# Editing a nanobody against a Psychrobacter phospholipid-binding protein

The target, a phospholipid-binding protein from Psychrobacter: MAKKVPEGQQCLNYNGKSPATPSMTVSNIPTGAESLVFVYNDVSNKRMQHGGHGIVEFALPEGATSAEVPRVFGHTYEVPVGIEMVAEYRNRKGEAGGAYKPPCSGGKNHLYTVDVQAWQGDSVLAETTVEMGRY

The starting nanobody, numbered sequentially along its chain: QVQLQESGGGVVGPGGSLRLACAFSGRTSGIWLIAWFRQTPGEERDFVAAIALFTGETSYGDFVEGRFTITRDNAKNTVNLQMNFLKPEDTADYYCAAYQHRRGLPLEIYWGQGTQVTVSS

Folding the sequences together gives this model.
């Protein structure tokens, strides 16, 4: 049974309340990783896969094998210290942009995921997909 | 710069098959995803299929319904899309795209010129 996106964490168009990425502690980070890249997706929407909801990069301390990743608020280009926007979320013409688009299906039970990639130089050392929930 | 060249498009009857190829070259380090999209006039590009280059994981748009298979040629910088059981609704320009990331820099997405697939009813 897939989990649900917590109430209030959906986009502002559907009454979200300061929506942001889920709190995340990433463990088992491969030795040598320099950053984590988070690719936010609606895998039920053909236009929003592979970062349609934004892509951000978190710089890792040297030698880190785990990290607590700050939340990124939706609907803004502002990102926390230690995070850089890799790609803004996809939006329709005339929509305001930002680094993260919260779940925004309007309750159509879409599956939201994040791909977590550990990078060293120009290579991905590991990648896993985490289910954020349905909305 | 990354250059993408699609090939393999053409005209086929319903139920037919085509195999598209996407060759990518140039500064290819940091490419982590190759994807296929399709577009009909007046519409936005629709996601068809993707392959993650570091893991081999694949994904498909819902309309594919198991009819297409994306693969990577391990000996070459080429990604193929095998399209079977083609329907008139699959008629579109098909584009490949490469997603490139380098630490601290914005994502770069490179597009090919497209290859036309026409399924005549």
């Amino acid at each position: 049974m897939a989990k649900k996106v917590p109430e209030g964490q959906q986009c502002l168009n559907y009454n979200g309340k300061s929506p942001a990425t889920p709190s995340m502690t990433v463990s088992n980070i491969p030795t040598g990783a320099e950053s984590l890249v988070f690719v936010y997706n609606d895998v039920s929407n053909k236009r929003m896969q592979h970062g349609g909801h934004g892509i951000v990069e978190f710089a890792l301390p040297e030698g880190a094998t785990s990290a607590e990743v700050p939340r990124v608020f939706g609907h803004t280009y502002e990102v926390p210290v230690g995070i850089e926007m890799v790609a803004e979320y996809r939006n329709r013409k005339g929509e305001a942009g930002g680094a993260y688009k919260p779940p925004c299906s309007g309750g159509k039970n879409h599956l939201y995921t994040v791909d977590v990639q550990a990078w060293q130089g120009d290579s991905v050392l590991a990648e896993t997909t985490v289910e954020m929930g349905r909305y | 710069q990354v250059q993408l060249q699609e090939s393999g498009g053409g005209v086929v009857g319903p139920g037919g098959s085509l195999r598209l190829a996407c060759a990518f070259s140039g500064r290819t380090s940091g490419i982590w995803l190759i994807a296929w999209f399709r577009q009909t006039p007046g519409e936005e590009r629709d996601f068809v299929a993707a392959i993650a280059l570091f893991t081999g994981e694949t994904s498909y748009g819902d309309f594919v319904e198991g009819r297409f298979t994306i693969t990577r040629d391990n000996a070459k910088n080429t990604v193929n899309l095998q399209m079977n059981f083609l329907k008139p609704e699959d008629t579109a320009d098909y584009y490949c795209a490469a997603y490139q990331h380098r630490r601290g820099l914005p994502l770069e997405i490179y597009w090919g010129q497209g290859t036309q697939v026409t399924v005549s009813s």

All structures and binding outcomes here are computed, with no experiment behind them.

## Round 1: F54L

Is there reason to worry that F54L harms binding?

Prediction: No, it should enhance binding. In the binder's CDR2, Phe54 rests against target Ser123 and Val124, whereas leucine reaches Val124 and Ala126. The smaller side chain may fit this nonpolar patch better, although binder Ser29 stops packing against target Asp122. F54L is carried forward in the running best.

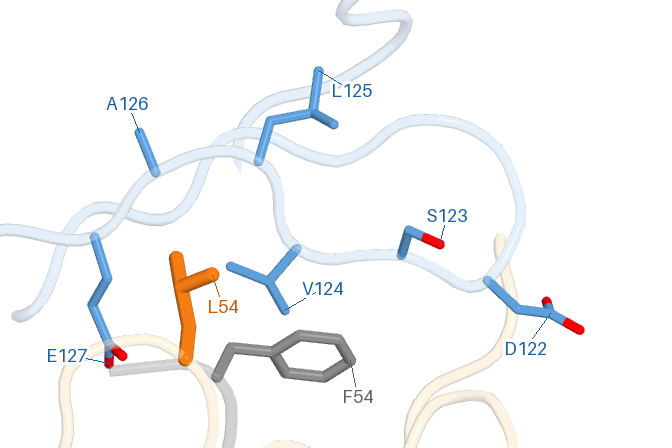
F54L near target Ser123, Val124 and Ala126, with the old side chain gray, the new one orange and target residues blue. Dashes in these pictures mark polar contacts in a single prediction; the text counts only contacts that most of the models share.

## Round 2: W32Y

Does the W32Y variant bind more or less avidly than the running best?

Prediction: Less avidly. The binder's Trp32, in CDR1, lies against target Val39, Gln117 and Trp119. Tyrosine loses Val39, probably because its smaller ring cannot span the patch. A new backbone hydrogen bond between binder Phe47 and target Lys46 does not compensate, and tryptophan stays.

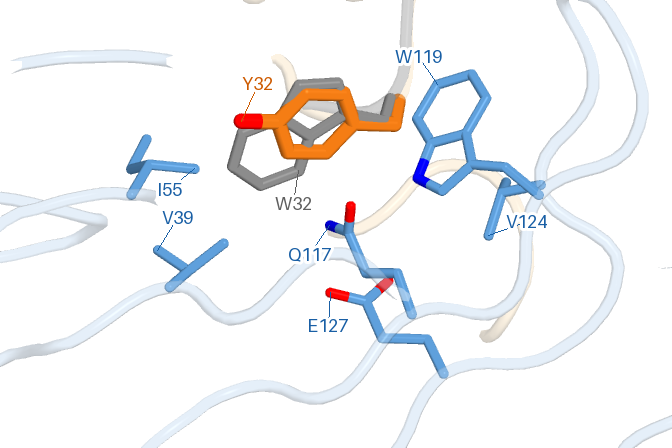
W32Y beside target Val39, Gln117 and Trp119.

## Round 3: E57Q

Consider E57Q. Does it raise, lower or preserve binding?

Prediction: It roughly preserves binding. The binder's Glu57, in CDR2, only grazes target Thr129, as does glutamine. Its negative charge seems to matter little here, and the running best is unchanged.

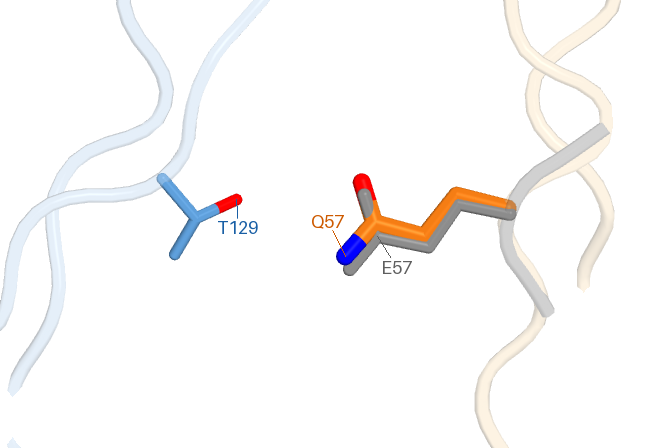
E57Q near target Thr129.

## Round 4: L107I

How does L107I alter the interaction with the target?

Prediction: The interaction is greatly diminished. The binder's Leu107, in CDR3, nestles against target Val86 and Ala87 and forms a backbone hydrogen bond with Val86. Isoleucine keeps the Val86 contacts but trades Ala87 for Ile55, while binder Phe47 and Phe63 gain contacts with target Lys46. Branching nearer the backbone may spoil the fit. Leucine stays.

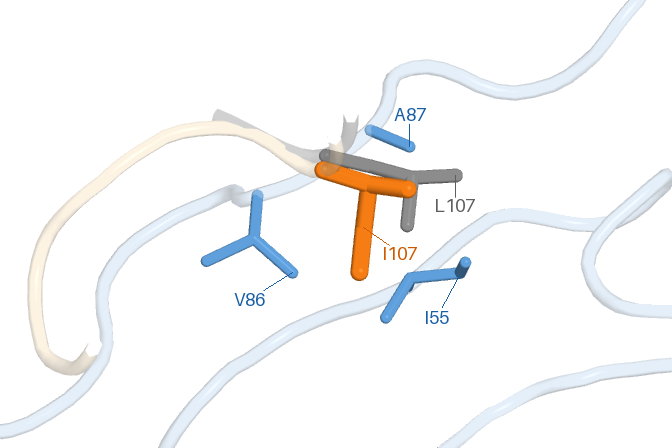
L107I beside target Ile55, Val86 and Ala87.

## Round 5: L105F

Could L105F damage binding?

Prediction: It seems to leave binding about the same. The binder's Leu105, also in CDR3, merely brushes target Val86, and the larger phenylalanine comes to no firmer contact. The replacement is not kept.

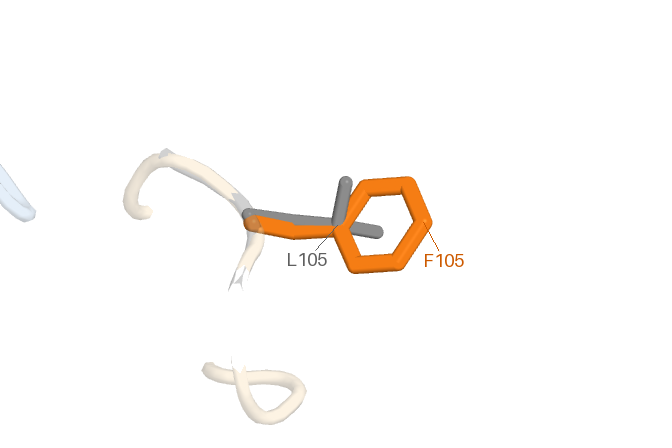
L105F, with no target residue close enough to be drawn.

## Round 6: L33I

Would L33I make the nanobody bind more or less avidly?

Prediction: Far less avidly. Leucine and isoleucine both sit against target His50 from this CDR1 position, so the contacts do not explain the drop. The different branching might disturb the binder's local shape. Leu33 stays.

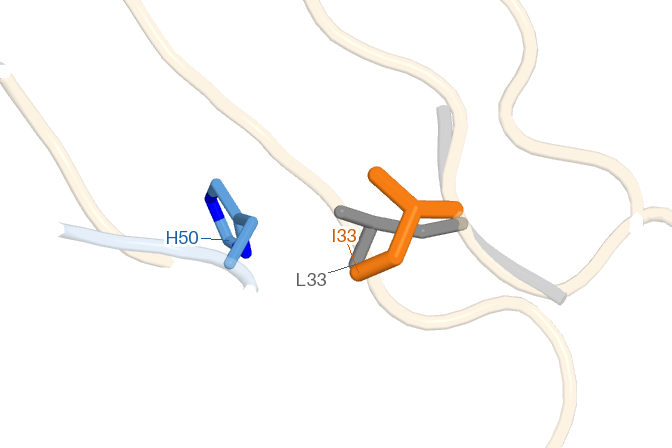
L33I beside target His50.

## Round 7: Y99L

Take Y99L. Does binding rise, fall or hold?

Prediction: It falls sharply. The binder's Tyr99, in CDR3, only skims target His50 and Arg90, and leucine makes no lasting contact with the target. Losing so light a touch hardly explains the result, which suggests that tyrosine may also support the binder's own loop. It stays.

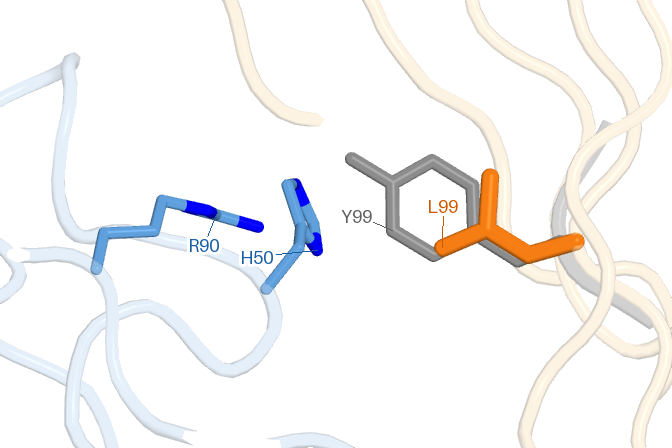
Y99L near target His50 and Arg90.

## Round 8: L107F

What does L107F do to the interaction?

Prediction: The interaction is much weakened. Phenylalanine covers target Val86 and Ala87, as leucine does, and adds Ile55, while binder Ser29 packs against target Asp122 again. However, the backbone hydrogen bond to Val86 disappears, along with the one from binder Gly104 to target Glu57. The bulky ring plausibly shifts CDR3 out of position. Leucine stays.

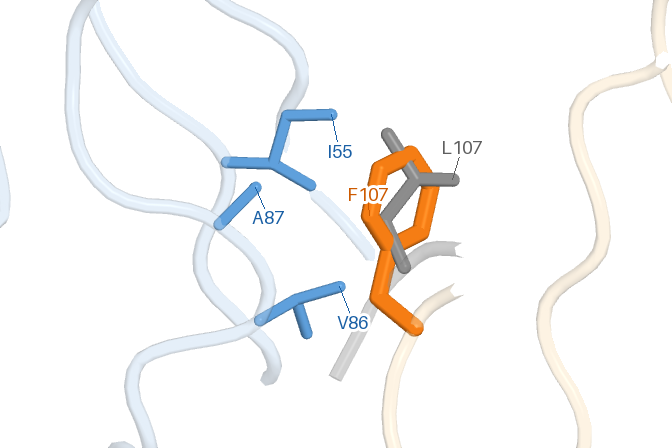
L107F beside target Ile55, Val86 and Ala87.

## Round 9: Y99S

Is Y99S a threat to binding?

Prediction: Yes, binding is expected to worsen greatly. With serine in place of the tyrosine near target His50 and Arg90, the complex cannot be modelled reliably. Neither a small hydroxyl-bearing side chain nor leucine stands in for binder Tyr99, so its ring may be what matters. The replacement is dropped.

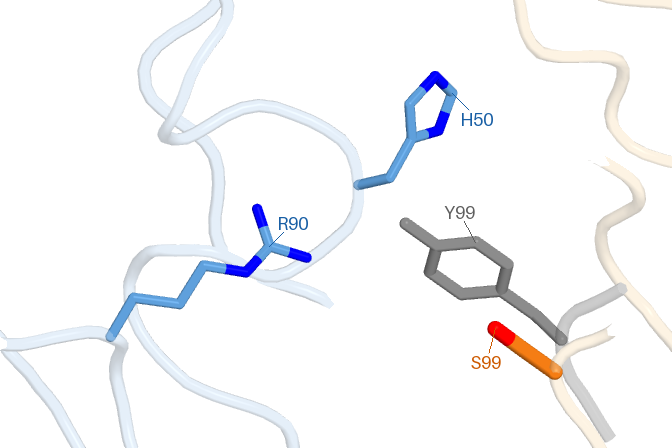
Y99S near target His50 and Arg90.

## Round 10: L107G

Compared with the running best, how avidly does L107G bind?

Prediction: Much less avidly. Glycine removes the side chain that meets target Val86 and Ala87, and no dependable binding arrangement emerges. Lost packing and a more flexible CDR3 are both plausible causes. Leucine stays.

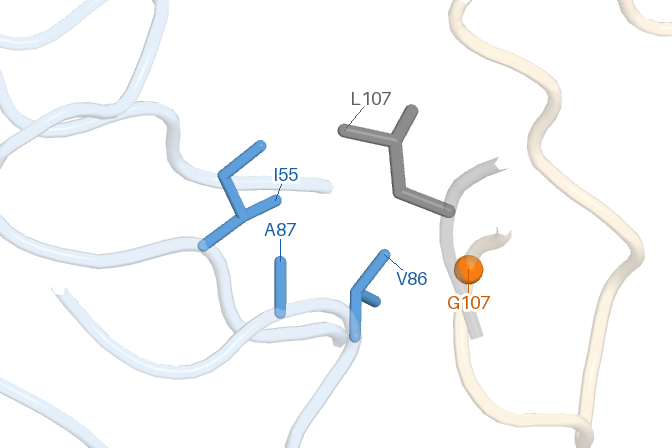
L107G near target Ile55, Val86 and Ala87.

## Round 11: S59N

Consider S59N. Does it strengthen, weaken or maintain binding?

Prediction: It maintains binding at about the same level. The binder's Ser59, in CDR2, hydrogen-bonds to target His50, and asparagine does the same. Either small polar side chain appears to serve, and the running best keeps serine.

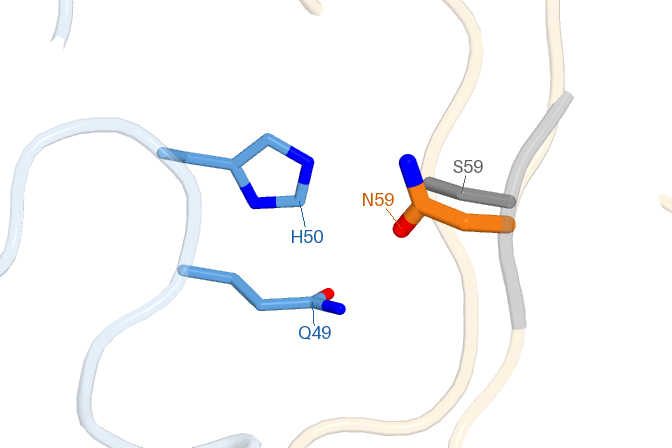
S59N beside target Gln49 and His50.

## Round 12: G30E

How does G30E change the interaction?

Prediction: The interaction is severely diminished. The binder's Gly30, in CDR1, makes a backbone hydrogen bond with the backbone of target Asp122. With glutamate, the nanobody's placement becomes uncertain. A side chain may crowd this close approach, and a negative one could also repel the aspartate. Glycine stays.

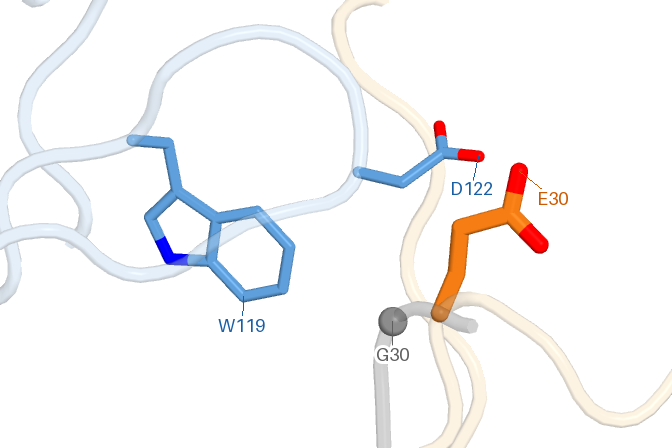
G30E near target Trp119 and Asp122.

## Round 13: G30L

Should we expect G30L to hurt binding?

Prediction: Yes, badly. Uncharged leucine also leaves no trustworthy model of the complex, so repulsion from target Asp122 cannot account for both replacements. The binder more likely needs glycine's small size or backbone freedom here, and Gly30 is retained.

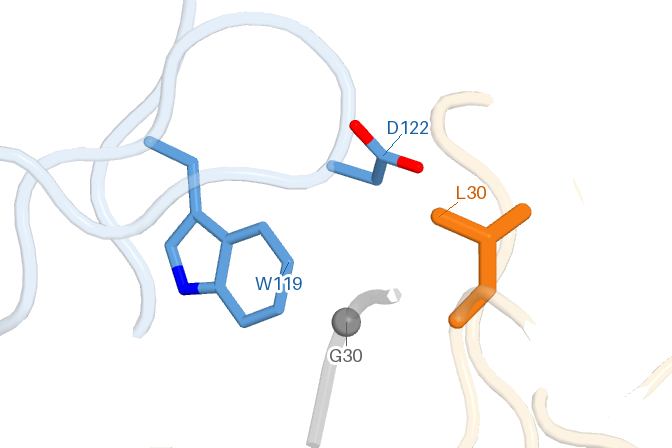
G30L near target Trp119 and Asp122.

## Round 14: L107E

Is the L107E variant a more or less avid binder than the running best?

Prediction: Far less avid. Glutamate brings a charge to the position facing nonpolar target Val86 and Ala87, and no convincing complex results. Burying that charge is probably costly. Since isoleucine, phenylalanine and glycine also fare poorly, the site seems to need leucine's shape as well as its hydrophobicity. Leucine stays.

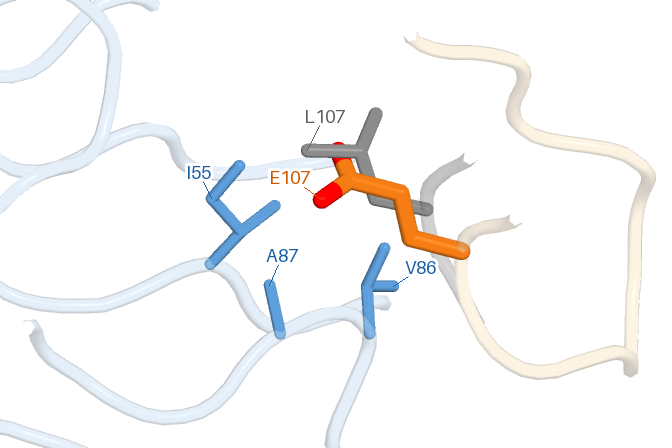
L107E near target Ile55, Val86 and Ala87.

## Round 15: H101N

Take H101N. Is binding raised, lowered or preserved?

Prediction: It is lowered steeply. The binder's His101, in CDR3, hydrogen-bonds to target Glu57 and presses against Glu57, Val86 and Trp119. With asparagine, the docking is unreliable. An amide can donate a hydrogen bond, but may lack the reach and flat ring needed here. Histidine stays.

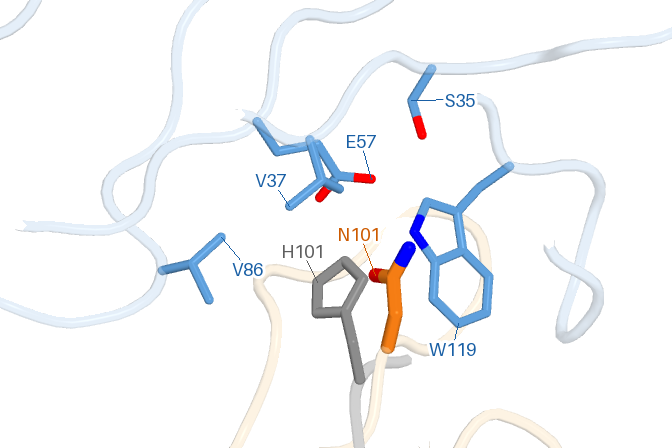
H101N among target Glu57, Val86 and Trp119.

## Round 16: H101Y

What effect does H101Y have on the interaction?

Prediction: The interaction is diminished, though less than with asparagine. Tyrosine keeps the hydrogen bond to target Glu57 and the packing on Val86 and Trp119, and adds Val37. Binder Arg103 gains a salt bridge with target Glu57, and binder Phe47 a backbone hydrogen bond with target Lys46.

However, the ring no longer packs against Glu57, and binder Gly104 loses its backbone hydrogen bond to that residue. A ring seems useful, but this longer one may displace the loop. Histidine stays.

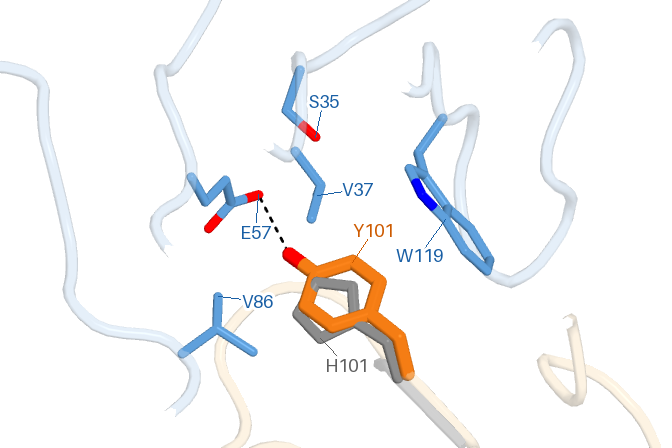
H101Y among target Val37, Glu57, Val86 and Trp119.

## Round 17: W32D

Might W32D undermine binding?

Prediction: Yes, binding should be far worse. Aspartate replaces the broad ring covering target Val39, Gln117 and Trp119 with a short, charged group, and the nanobody finds no well-defined position. Together with tyrosine's milder loss, this suggests the patch favors a large aromatic surface. Tryptophan stays.

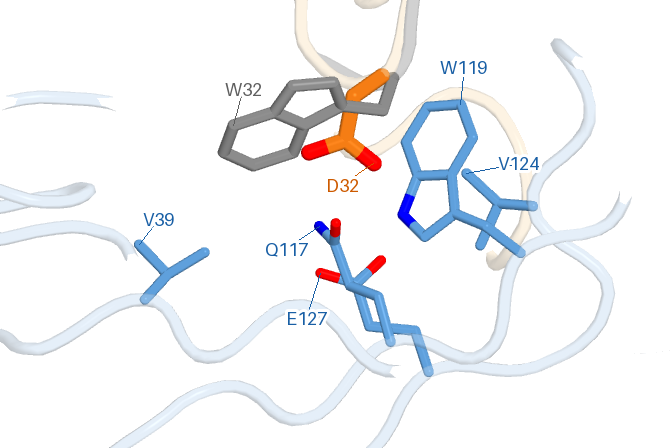
W32D laid onto the earlier design's pose, near target Val39, Gln117 and Trp119.

## Round 18: A52K

Does the A52K variant hold the target more or less avidly than the running best?

Prediction: More avidly. The binder's Ala52, in CDR2, scarcely reaches target Glu127. Lysine lies against Glu127 and forms salt bridges with it and with target Asp115. Its length and positive charge appear to suit this acidic patch, even though binder Phe47 stops packing against target Lys46. A52K joins the running best.

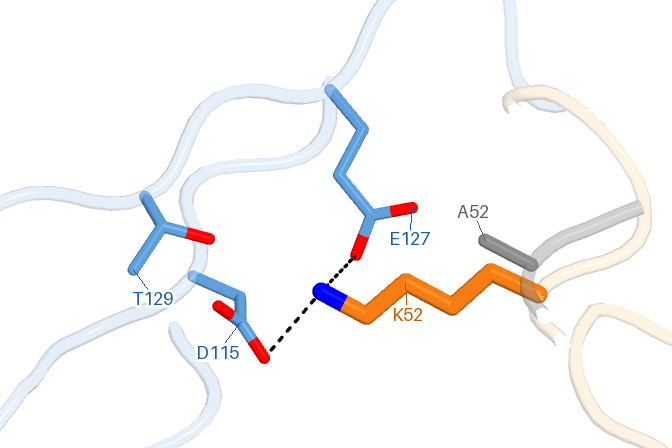
A52K beside target Asp115, Glu127 and Thr129.

## The resulting design

The best design overall is F54L+A52K, which is predicted to bind better than the starting nanobody and has a confidently modelled interface.

Its sequence: QVQLQESGGGVVGPGGSLRLACAFSGRTSGIWLIAWFRQTPGEERDFVAAIKLLTGETSYGDFVEGRFTITRDNAKNTVNLQMNFLKPEDTADYYCAAYQHRRGLPLEIYWGQGTQVTVSS

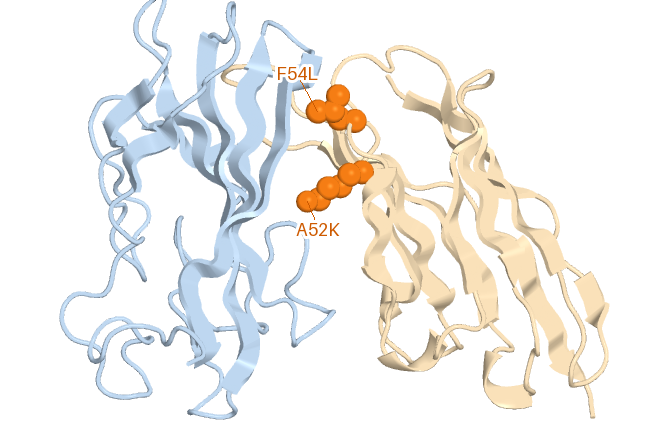
The final complex, with the target pale blue, the binder pale orange and the side chains changed by F54L+A52K as orange spheres.

## What this target wants from a binder

In CDR1, the predictions favor a broad aromatic side chain, Trp32, over target Val39, Gln117 and Trp119. They also favor Gly30 where the binder's backbone meets target Asp122, and Leu33 against target His50.

In CDR3, they favor His101, whose compact polar ring both packs and bonds to target Glu57, and Leu107 against target Val86 and Ala87. Tyr99 appears important despite its slight contact with the target.

CDR2 holds the predicted gains: a long, positive Lys52 for target Asp115 and Glu127, and an aliphatic Leu54 for target Val124 and Ala126. Serine or asparagine at binder position 59 can bond to target His50, and the peripheral binder positions 57 and 105 tolerate the replacements tried.

The predictions argue against bulk at binder position 30, smaller side chains at 32 and 99, a negative charge at 32 or 107, and changes that cost CDR3 its backbone hydrogen bonds to target Glu57 or Val86. Even swapping leucine for isoleucine at binder position 33 or 107 is heavily disfavored, and added contacts do not by themselves mean better predicted binding.